Researcher: The target is an endonuclease from Paracoccaceae, possibly just one domain: MTGLAAEDSVARHYARKGRVIEARRWRGPGGEIDMILREGARLVFVEVKASRSFDAAICRLTRRQIDRICRSAEAYCGAAPDGLLTEMRFDLALVDARGAVRVIENAFDAG

The starting binder is: SVEDLEKAKDLLEKKHDALIMKNIVKVAYEEVKENPGDEEFKKSLEDKIAQLDKDIAAYEEALANQ

Predicted starting complex, target first:
Amino acid sequence: MTGLAAEDSVARHYARKGRVIEARRWRGPGGEIDMILREGARLVFVEVKASRSFDAAICRLTRRQIDRICRSAEAYCGAAPDGLLTEMRFDLALVDARGAVRVIENAFDAG
Amino acid sequence: SVEDLEKAKDLLEKKHDALIMKNIVKVAYEEVKENPGDEEFKKSLEDKIAQLDKDIAAYEEALANQ
Repeated sequence: MTGLAAEDSVARHYARKGRVIEARRWRGPGGEIDMILREGARLVFVEVKASRSFDAAICRLTRRQIDRICRSAEAYCGAAPDGLLTEMRFDLALVDARGAVRVIENAFDAG
Repeated sequence: SVEDLEKAKDLLEKKHDALIMKNIVKVAYEEVKENPGDEEFKKSLEDKIAQLDKDIAAYEEALANQ
């Protein structure tokens, strides 16, 4: 499954649940954030990982990626109404070979 | 020596990466452990935690013998 196909599967997953996707493929100083959701005053930063299985997809996340995502998320929040006081959550969206989606909420912290 | 310092740095980086992955897998496990179903996924997460613990212990032993 391609990265764009996996992202589309996650976007459809969130749409079916009525979630508000505020941005996709947002480029920040630490790199690209796959998806950003709005939950009132809270922002949810989503990293999408695809593999043959959910457990294999988890293993594709690296410390370097986490550091980069967090840097970009801070920059995104700096432009938000509450600035760096914005409540942030980092979720991991897993996609298996069949396109099934599982979201691990609060999978890592902003370092 | 420079070689010893580079080896220690490599081990510390591997340990840190393993600890980060362990935390992520533990969050996933905590979310699913109380749910009925998902038994294969729960088992795979348990196995991954056990392997990461084994890896971390090996890195710690190697660092202690530096």

Modeller: All structures and binding effects here are predictions, not measurements, and may be mistaken.

Researcher: In the binder's first helix, His16 rests against target Arg63, and Ile24 against target Leu61 and Ala107. Does His16Leu/Ile24Val push affinity up or down?

Modeller: Up, by prediction, so this becomes the incumbent, the design to beat. Both residues keep their partners. Leucine may suit arginine's hydrocarbon stem, and the smaller valine may fit more easily, but their effects can't be separated.

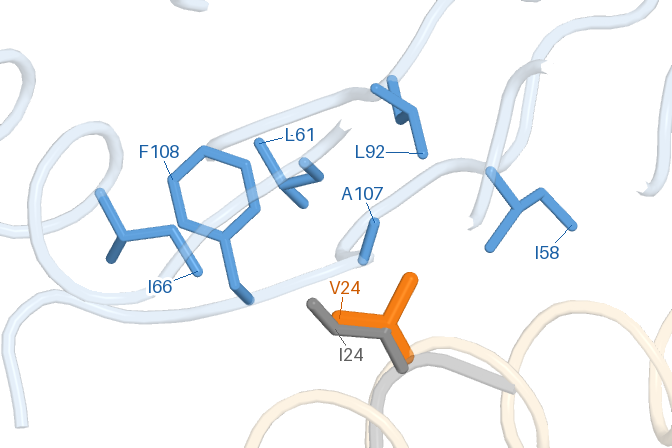
Ile24Val near target Leu61 and Ala107, with the old side chain gray, the new one orange and target residues blue. These views use one predicted model apiece and draw its polar contacts as dashes; the text goes by what most predictions agree on, which may be fewer bonds.

Researcher: Val24 meets target Leu61 and Ala107. In the binder's second helix, Phe41 touches target Phe54, Asp55, Ile58 and Arg102, and Ser44 touches Asp55. Should Val24Ile/Phe41Ala/Ser44Thr be avoided?

Modeller: Yes, predicted binding drops sharply, and no reliable complex emerges. The starting design accommodated Ile24, so I suspect the missing aromatic ring.

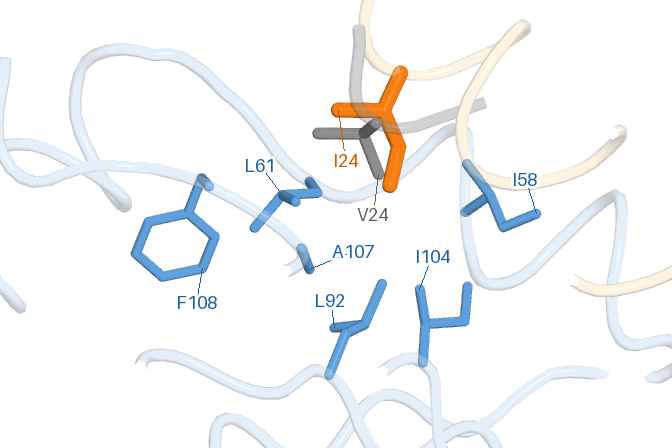
Val24Ile near target Ile58, Leu61 and Ala107.

Researcher: Asp17 forms a salt bridge with target Arg63, Glu31 touches target Ile104 and hydrogen-bonds to Glu105's backbone, and Val32 meets target Arg102. Is Asp17Asn/Glu31Ser/Val32Pro likely to strengthen binding?

Modeller: No, it is expected to weaken it. Asn17 offers only a hydrogen bond, Ser31 hardly reaches Ile104, Pro32 has no stable partner, and Val24 loses target Ala107. Proline may also distort the helix.

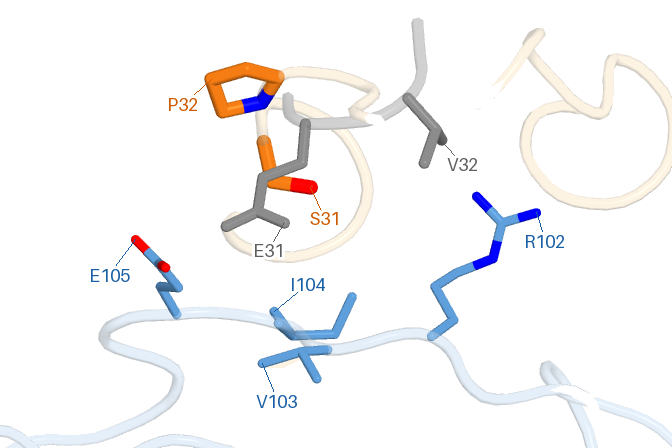
Glu31Ser/Val32Pro beside target Arg102, Ile104 and Glu105.

Researcher: Ile20 lies against target Arg63, and Ser44 against target Asp55. Would Ile20Val/Ser44Ala be a gain or a loss?

Modeller: A predicted gain, and the new incumbent. Both contacts persist, although Glu31 loses its backbone hydrogen bond. Contacts don't explain the improvement; perhaps alanine stabilizes the second helix.

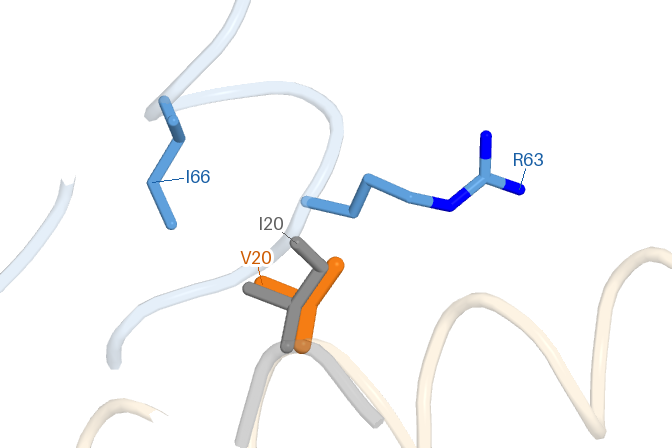
Ile20Val near target Arg63 and Ile66.

Researcher: Glu13 pairs with the charge of target Arg63, and Ala28 sits against target Ile104. True or false: Glu13Tyr/Ala28Leu would favor binding over the incumbent.

Modeller: False; predicted binding is far worse, with no trustworthy placement. Leucine may crowd a space sized for alanine, though the salt bridge goes too.

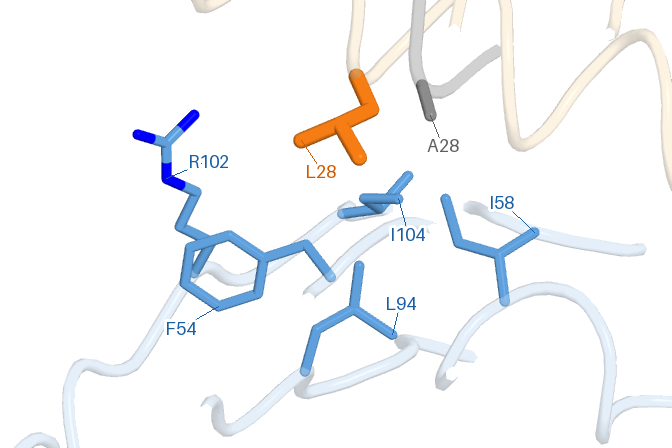
Ala28Leu near target Phe54, Leu94 and Ile104.

Researcher: Leu16 touches target Arg63, Met21 target Ile58, Cys59 and Leu61, and Val24 target Leu61 and Ala107. Which way does Leu16Arg/Met21Lys/Val24Arg move affinity?

Modeller: Steeply down in the prediction, leaving the binding geometry uncertain. Positive charges probably suit neither this greasy patch nor the neighborhood of Arg63.

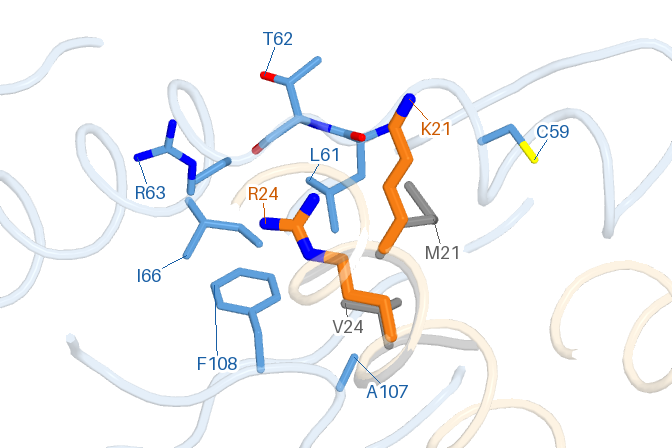
Met21Lys/Val24Arg overlaid on the incumbent's pose, near target Cys59, Leu61 and Ala107.

Researcher: Val27 contacts target Ala107, and Glu31 target Ile104. Should we avoid Val27Thr/Glu31Gln?

Modeller: Not necessarily; it is computed as neutral, so the incumbent stays. Gln31 touches target Ile104 and Glu105 and restores the backbone hydrogen bond. But Thr27 only grazes the target, and Val32 and Phe41 lose target Arg102, so the effects may cancel.

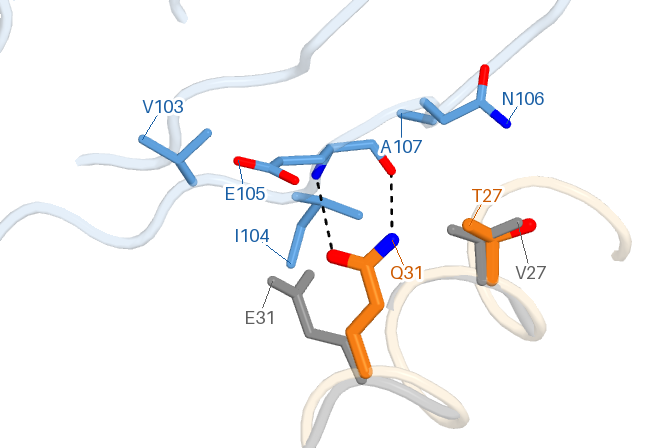
Val27Thr/Glu31Gln beside target Ile104, Glu105 and Ala107.

Researcher: Glu13 and Asp17 both form salt bridges with target Arg63, while Val24 meets target Leu61 and Ala107. Is Glu13Asn/Asp17Leu/Val24Ile likely to tighten binding?

Modeller: No, it probably weakens it greatly; no dependable complex is predicted. Stripping both acidic partners from Arg63 is a plausible cause, though Ile24 may contribute.

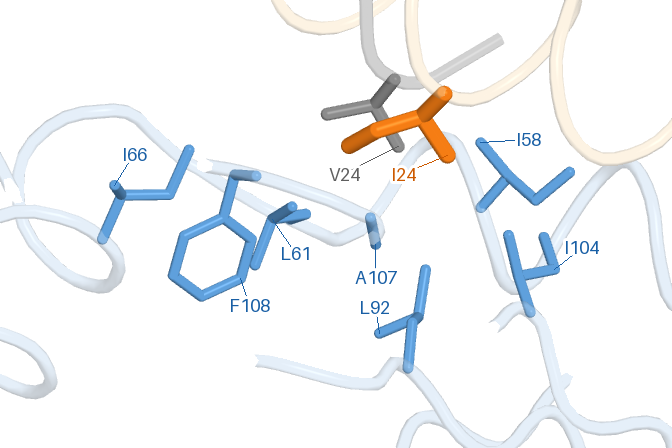
Val24Ile near target Leu61, Leu92 and Ala107.

Researcher: Val27 touches target Ala107, Glu31 target Ile104, and Lys48, in the second helix, target Cys59. Gain or loss for Val27Thr/Glu31Gln/Lys48Gln?

Modeller: Neither, as modelled, and the incumbent stands. Gln31 and Gln48 hydrogen-bond to the backbone of target Glu105 and Asp55, respectively. Thr27 makes only glancing contact, Met21 loses target Ile58 and Cys59, and Val32 loses target Arg102. Polar gains may offset lost packing.

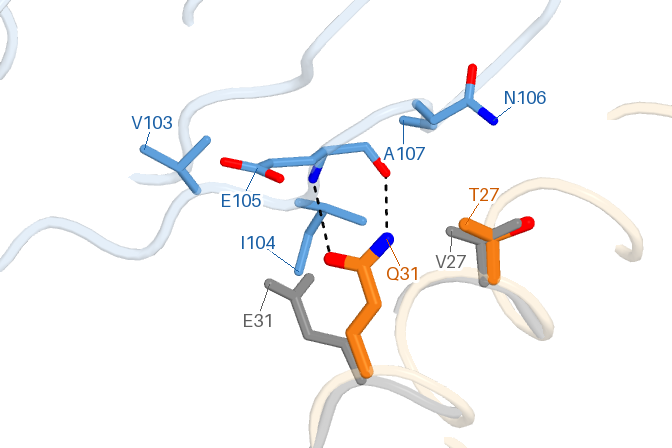
Val27Thr/Glu31Gln near target Ile104, Asn106 and Ala107.

Researcher: Glu13 has its salt bridge to target Arg63, and Glu31 leans on target Ile104. True or false: Glu13Tyr/Glu31Val would favor binding.

Modeller: False; predicted binding is about unchanged, so it isn't kept. Tyr13 lies against Arg63 and Val31 against Ile104. Phe41 gains target Leu94, while it and Val32 lose target Arg102. Tyr13 being tolerated points toward Leu28 as the earlier problem.

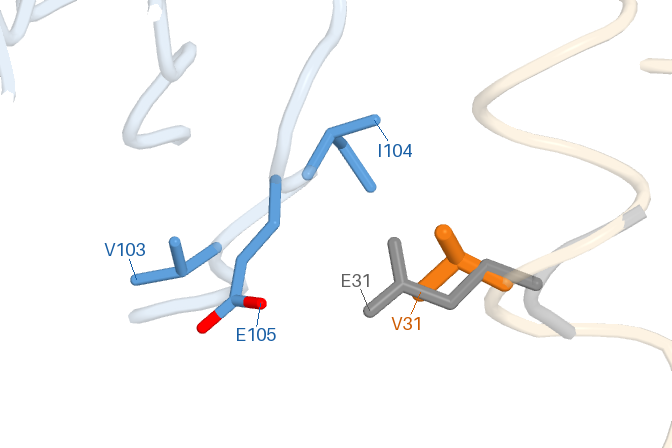
Glu31Val beside target Val103, Ile104 and Glu105.

Researcher: Leu16 rests on target Arg63, and Ala28 on target Ile104. Does Leu16Gln/Ala28Lys raise or lower affinity?

Modeller: It lowers predicted affinity severely, with no convincing pose. Position 28 again seems short of room, though losing leucine's packing could also matter.

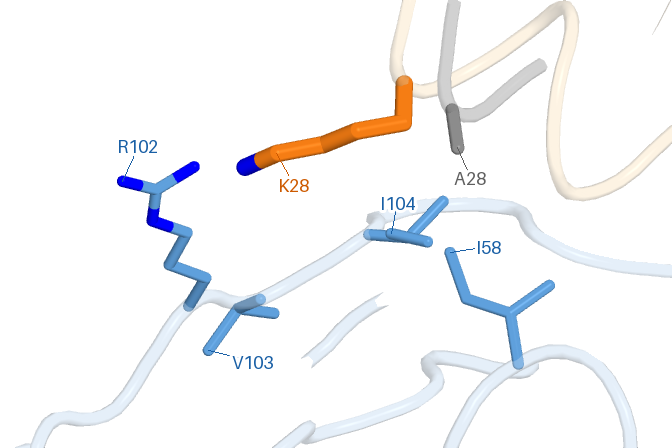
Ala28Lys near target Ile58, Arg102 and Ile104.

Researcher: Asp38, in the binder's loop, forms a salt bridge with target Arg102, and Leu45, in the second helix, brushes target Ile58. Is Asp38Ser/Leu45Tyr one to avoid?

Modeller: Yes, computed binding falls heavily, and the placement is unreliable. Serine cannot balance arginine's charge, and tyrosine may be too bulky; either could be responsible.

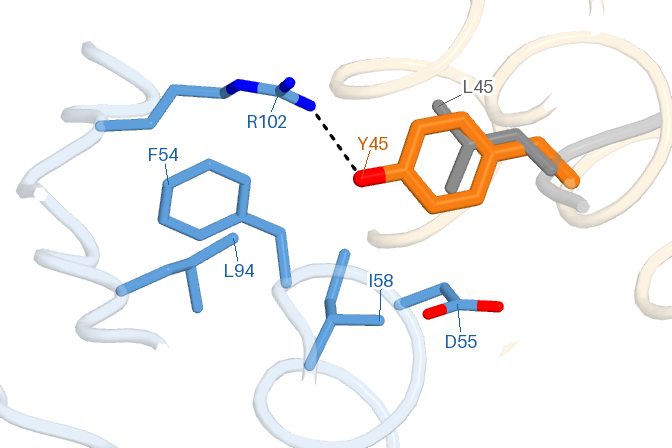
Leu45Tyr near target Phe54, Asp55 and Ile58.

Researcher: Ala28 meets target Ile104, and Phe41 spans target Phe54, Asp55, Ile58 and Arg102. Is Ala28Thr/Phe41Ala likely to strengthen binding?

Modeller: No, it is expected to be much weaker, without a credible complex. Removing the ring probably leaves a hollow, while branched threonine may crowd Ile104.

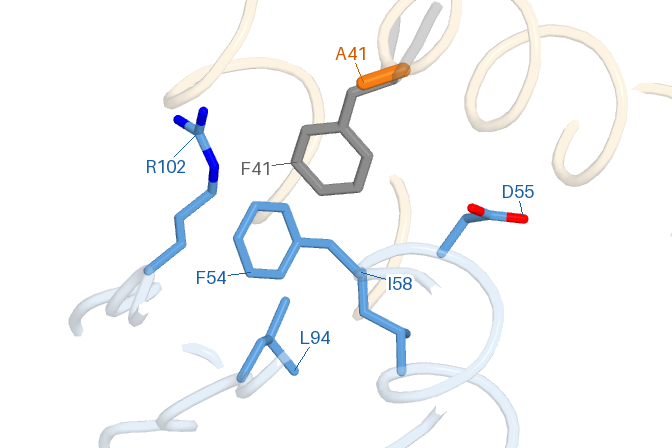
Phe41Ala overlaid on the incumbent's pose, near target Phe54, Ile58 and Leu94.

Researcher: Val20 touches target Arg63, and Phe41 the patch around target Phe54. Would Val20Ser/Phe41His gain or lose?

Modeller: A large predicted loss, with no settled arrangement. Both replacements add polarity where hydrocarbon did the packing, which likely weakens the fit even though histidine retains a ring.

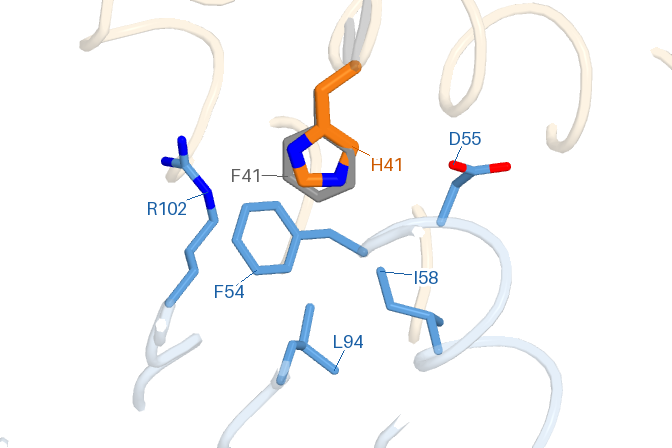
Phe41His overlaid on the incumbent's pose, near target Phe54, Asp55 and Ile58.

Researcher: Val20 contacts target Arg63, Val27 target Ala107, and Phe41 target Phe54, Asp55, Ile58 and Arg102. True or false: Val20Lys/Val27Phe/Phe41Glu would favor binding.

Modeller: False; the prediction strongly disfavors it and gives no dependable pose. Lys20 could repel Arg63, Glu41 could repel Asp55, and Phe27 might not fit.

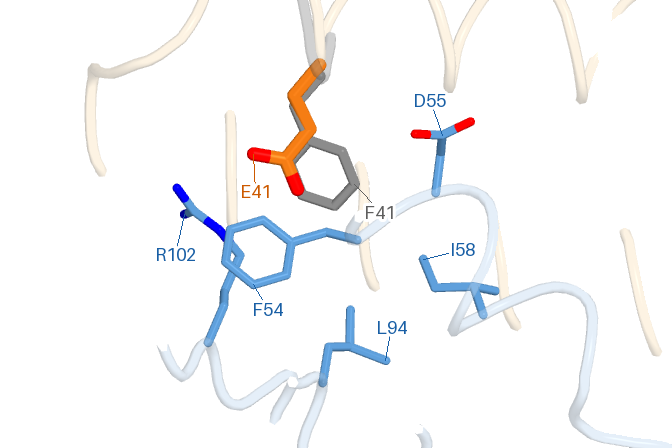
Phe41Glu overlaid on the incumbent's pose, near target Phe54, Asp55 and Arg102.

Researcher: Glu31 lies on target Ile104, and Phe41 on target Phe54 and its neighbors. Up or down for Glu31Arg/Phe41His?

Modeller: Far down, by prediction, and the complex is uncertain. Position 31 has accepted glutamine and valine, so I suspect His41, although arginine's effect isn't isolated.

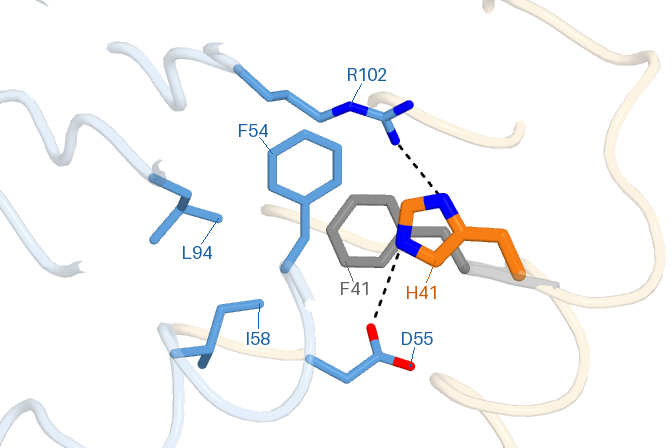
Phe41His near target Phe54, Ile58 and Leu94.

Researcher: Glu31 touches target Ile104, while Glu34 in the loop and Lys42 in the second helix have no lasting target contact. Should Glu31Gln/Glu34Asp/Lys42Ala be avoided?

Modeller: No, it boosts predicted binding and becomes the incumbent. Gln31 keeps Ile104 and hydrogen-bonds to target Glu105's backbone; Asp34 and Ala42 still lack steady partners. Target Ile58 trades Met21 and Phe41 for Val24 and Leu45, Phe41 gains target Leu94, and Val32 loses target Arg102. Removing a negative charge near Glu105 may help, but earlier Gln31 combinations were neutral, so indirect effects of the other replacements may matter.

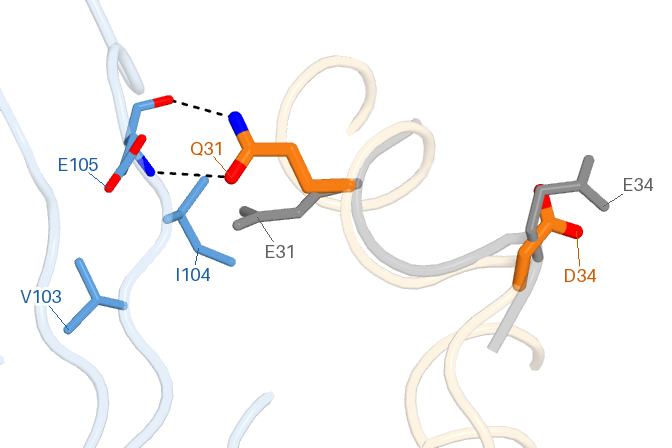
Glu31Gln/Glu34Asp, with target Val103, Ile104 and Glu105.

Researcher: Which design is best overall?

Modeller: This one, carrying His16Leu/Ile20Val/Ile24Val/Glu31Gln/Glu34Asp/Lys42Ala/Ser44Ala. Its interface is confidently modelled, and its predicted binding far exceeds the start's: SVEDLEKAKDLLEKKLDALVMKNVVKVAYEQVKDNPGDEEFAKALEDKIAQLDKDIAAYEEALANQ

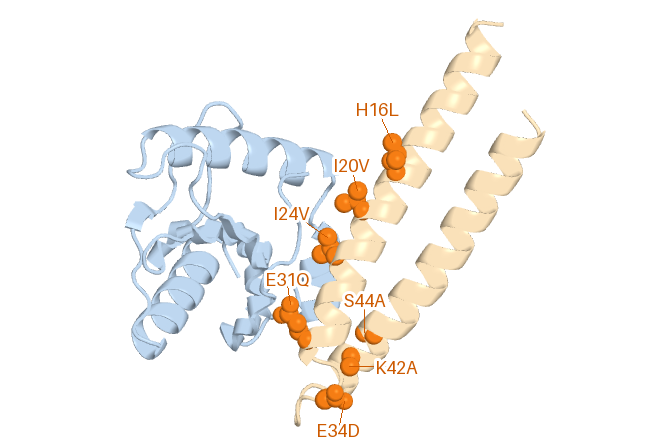
The final complex, with the target pale blue, the binder pale orange and side chains differing from the start as orange spheres.

Researcher: What does this target want from a binder?

Modeller: The predictions favor a nonpolar center bordered by acids. Binder Phe41 covers target Phe54, Asp55 and Leu94, while Met21, Val24, Leu45 and Lys48 pack along target Ile58, Cys59 and Leu61. Target Arg63 takes Leu16 and Val20 alongside acidic Glu13 and Asp17, with Glu13 apparently replaceable. Target Arg102 pairs with Asp38. Small alanines suit binder positions 28 and 44, and Gln31 can reach target Glu105's backbone.

They disfavor replacing Phe41, enlarging Ala28, removing both acids beside target Arg63, and putting positive charges there or on the nonpolar patch. Since replacements always came in groups, each single-position preference remains an inference.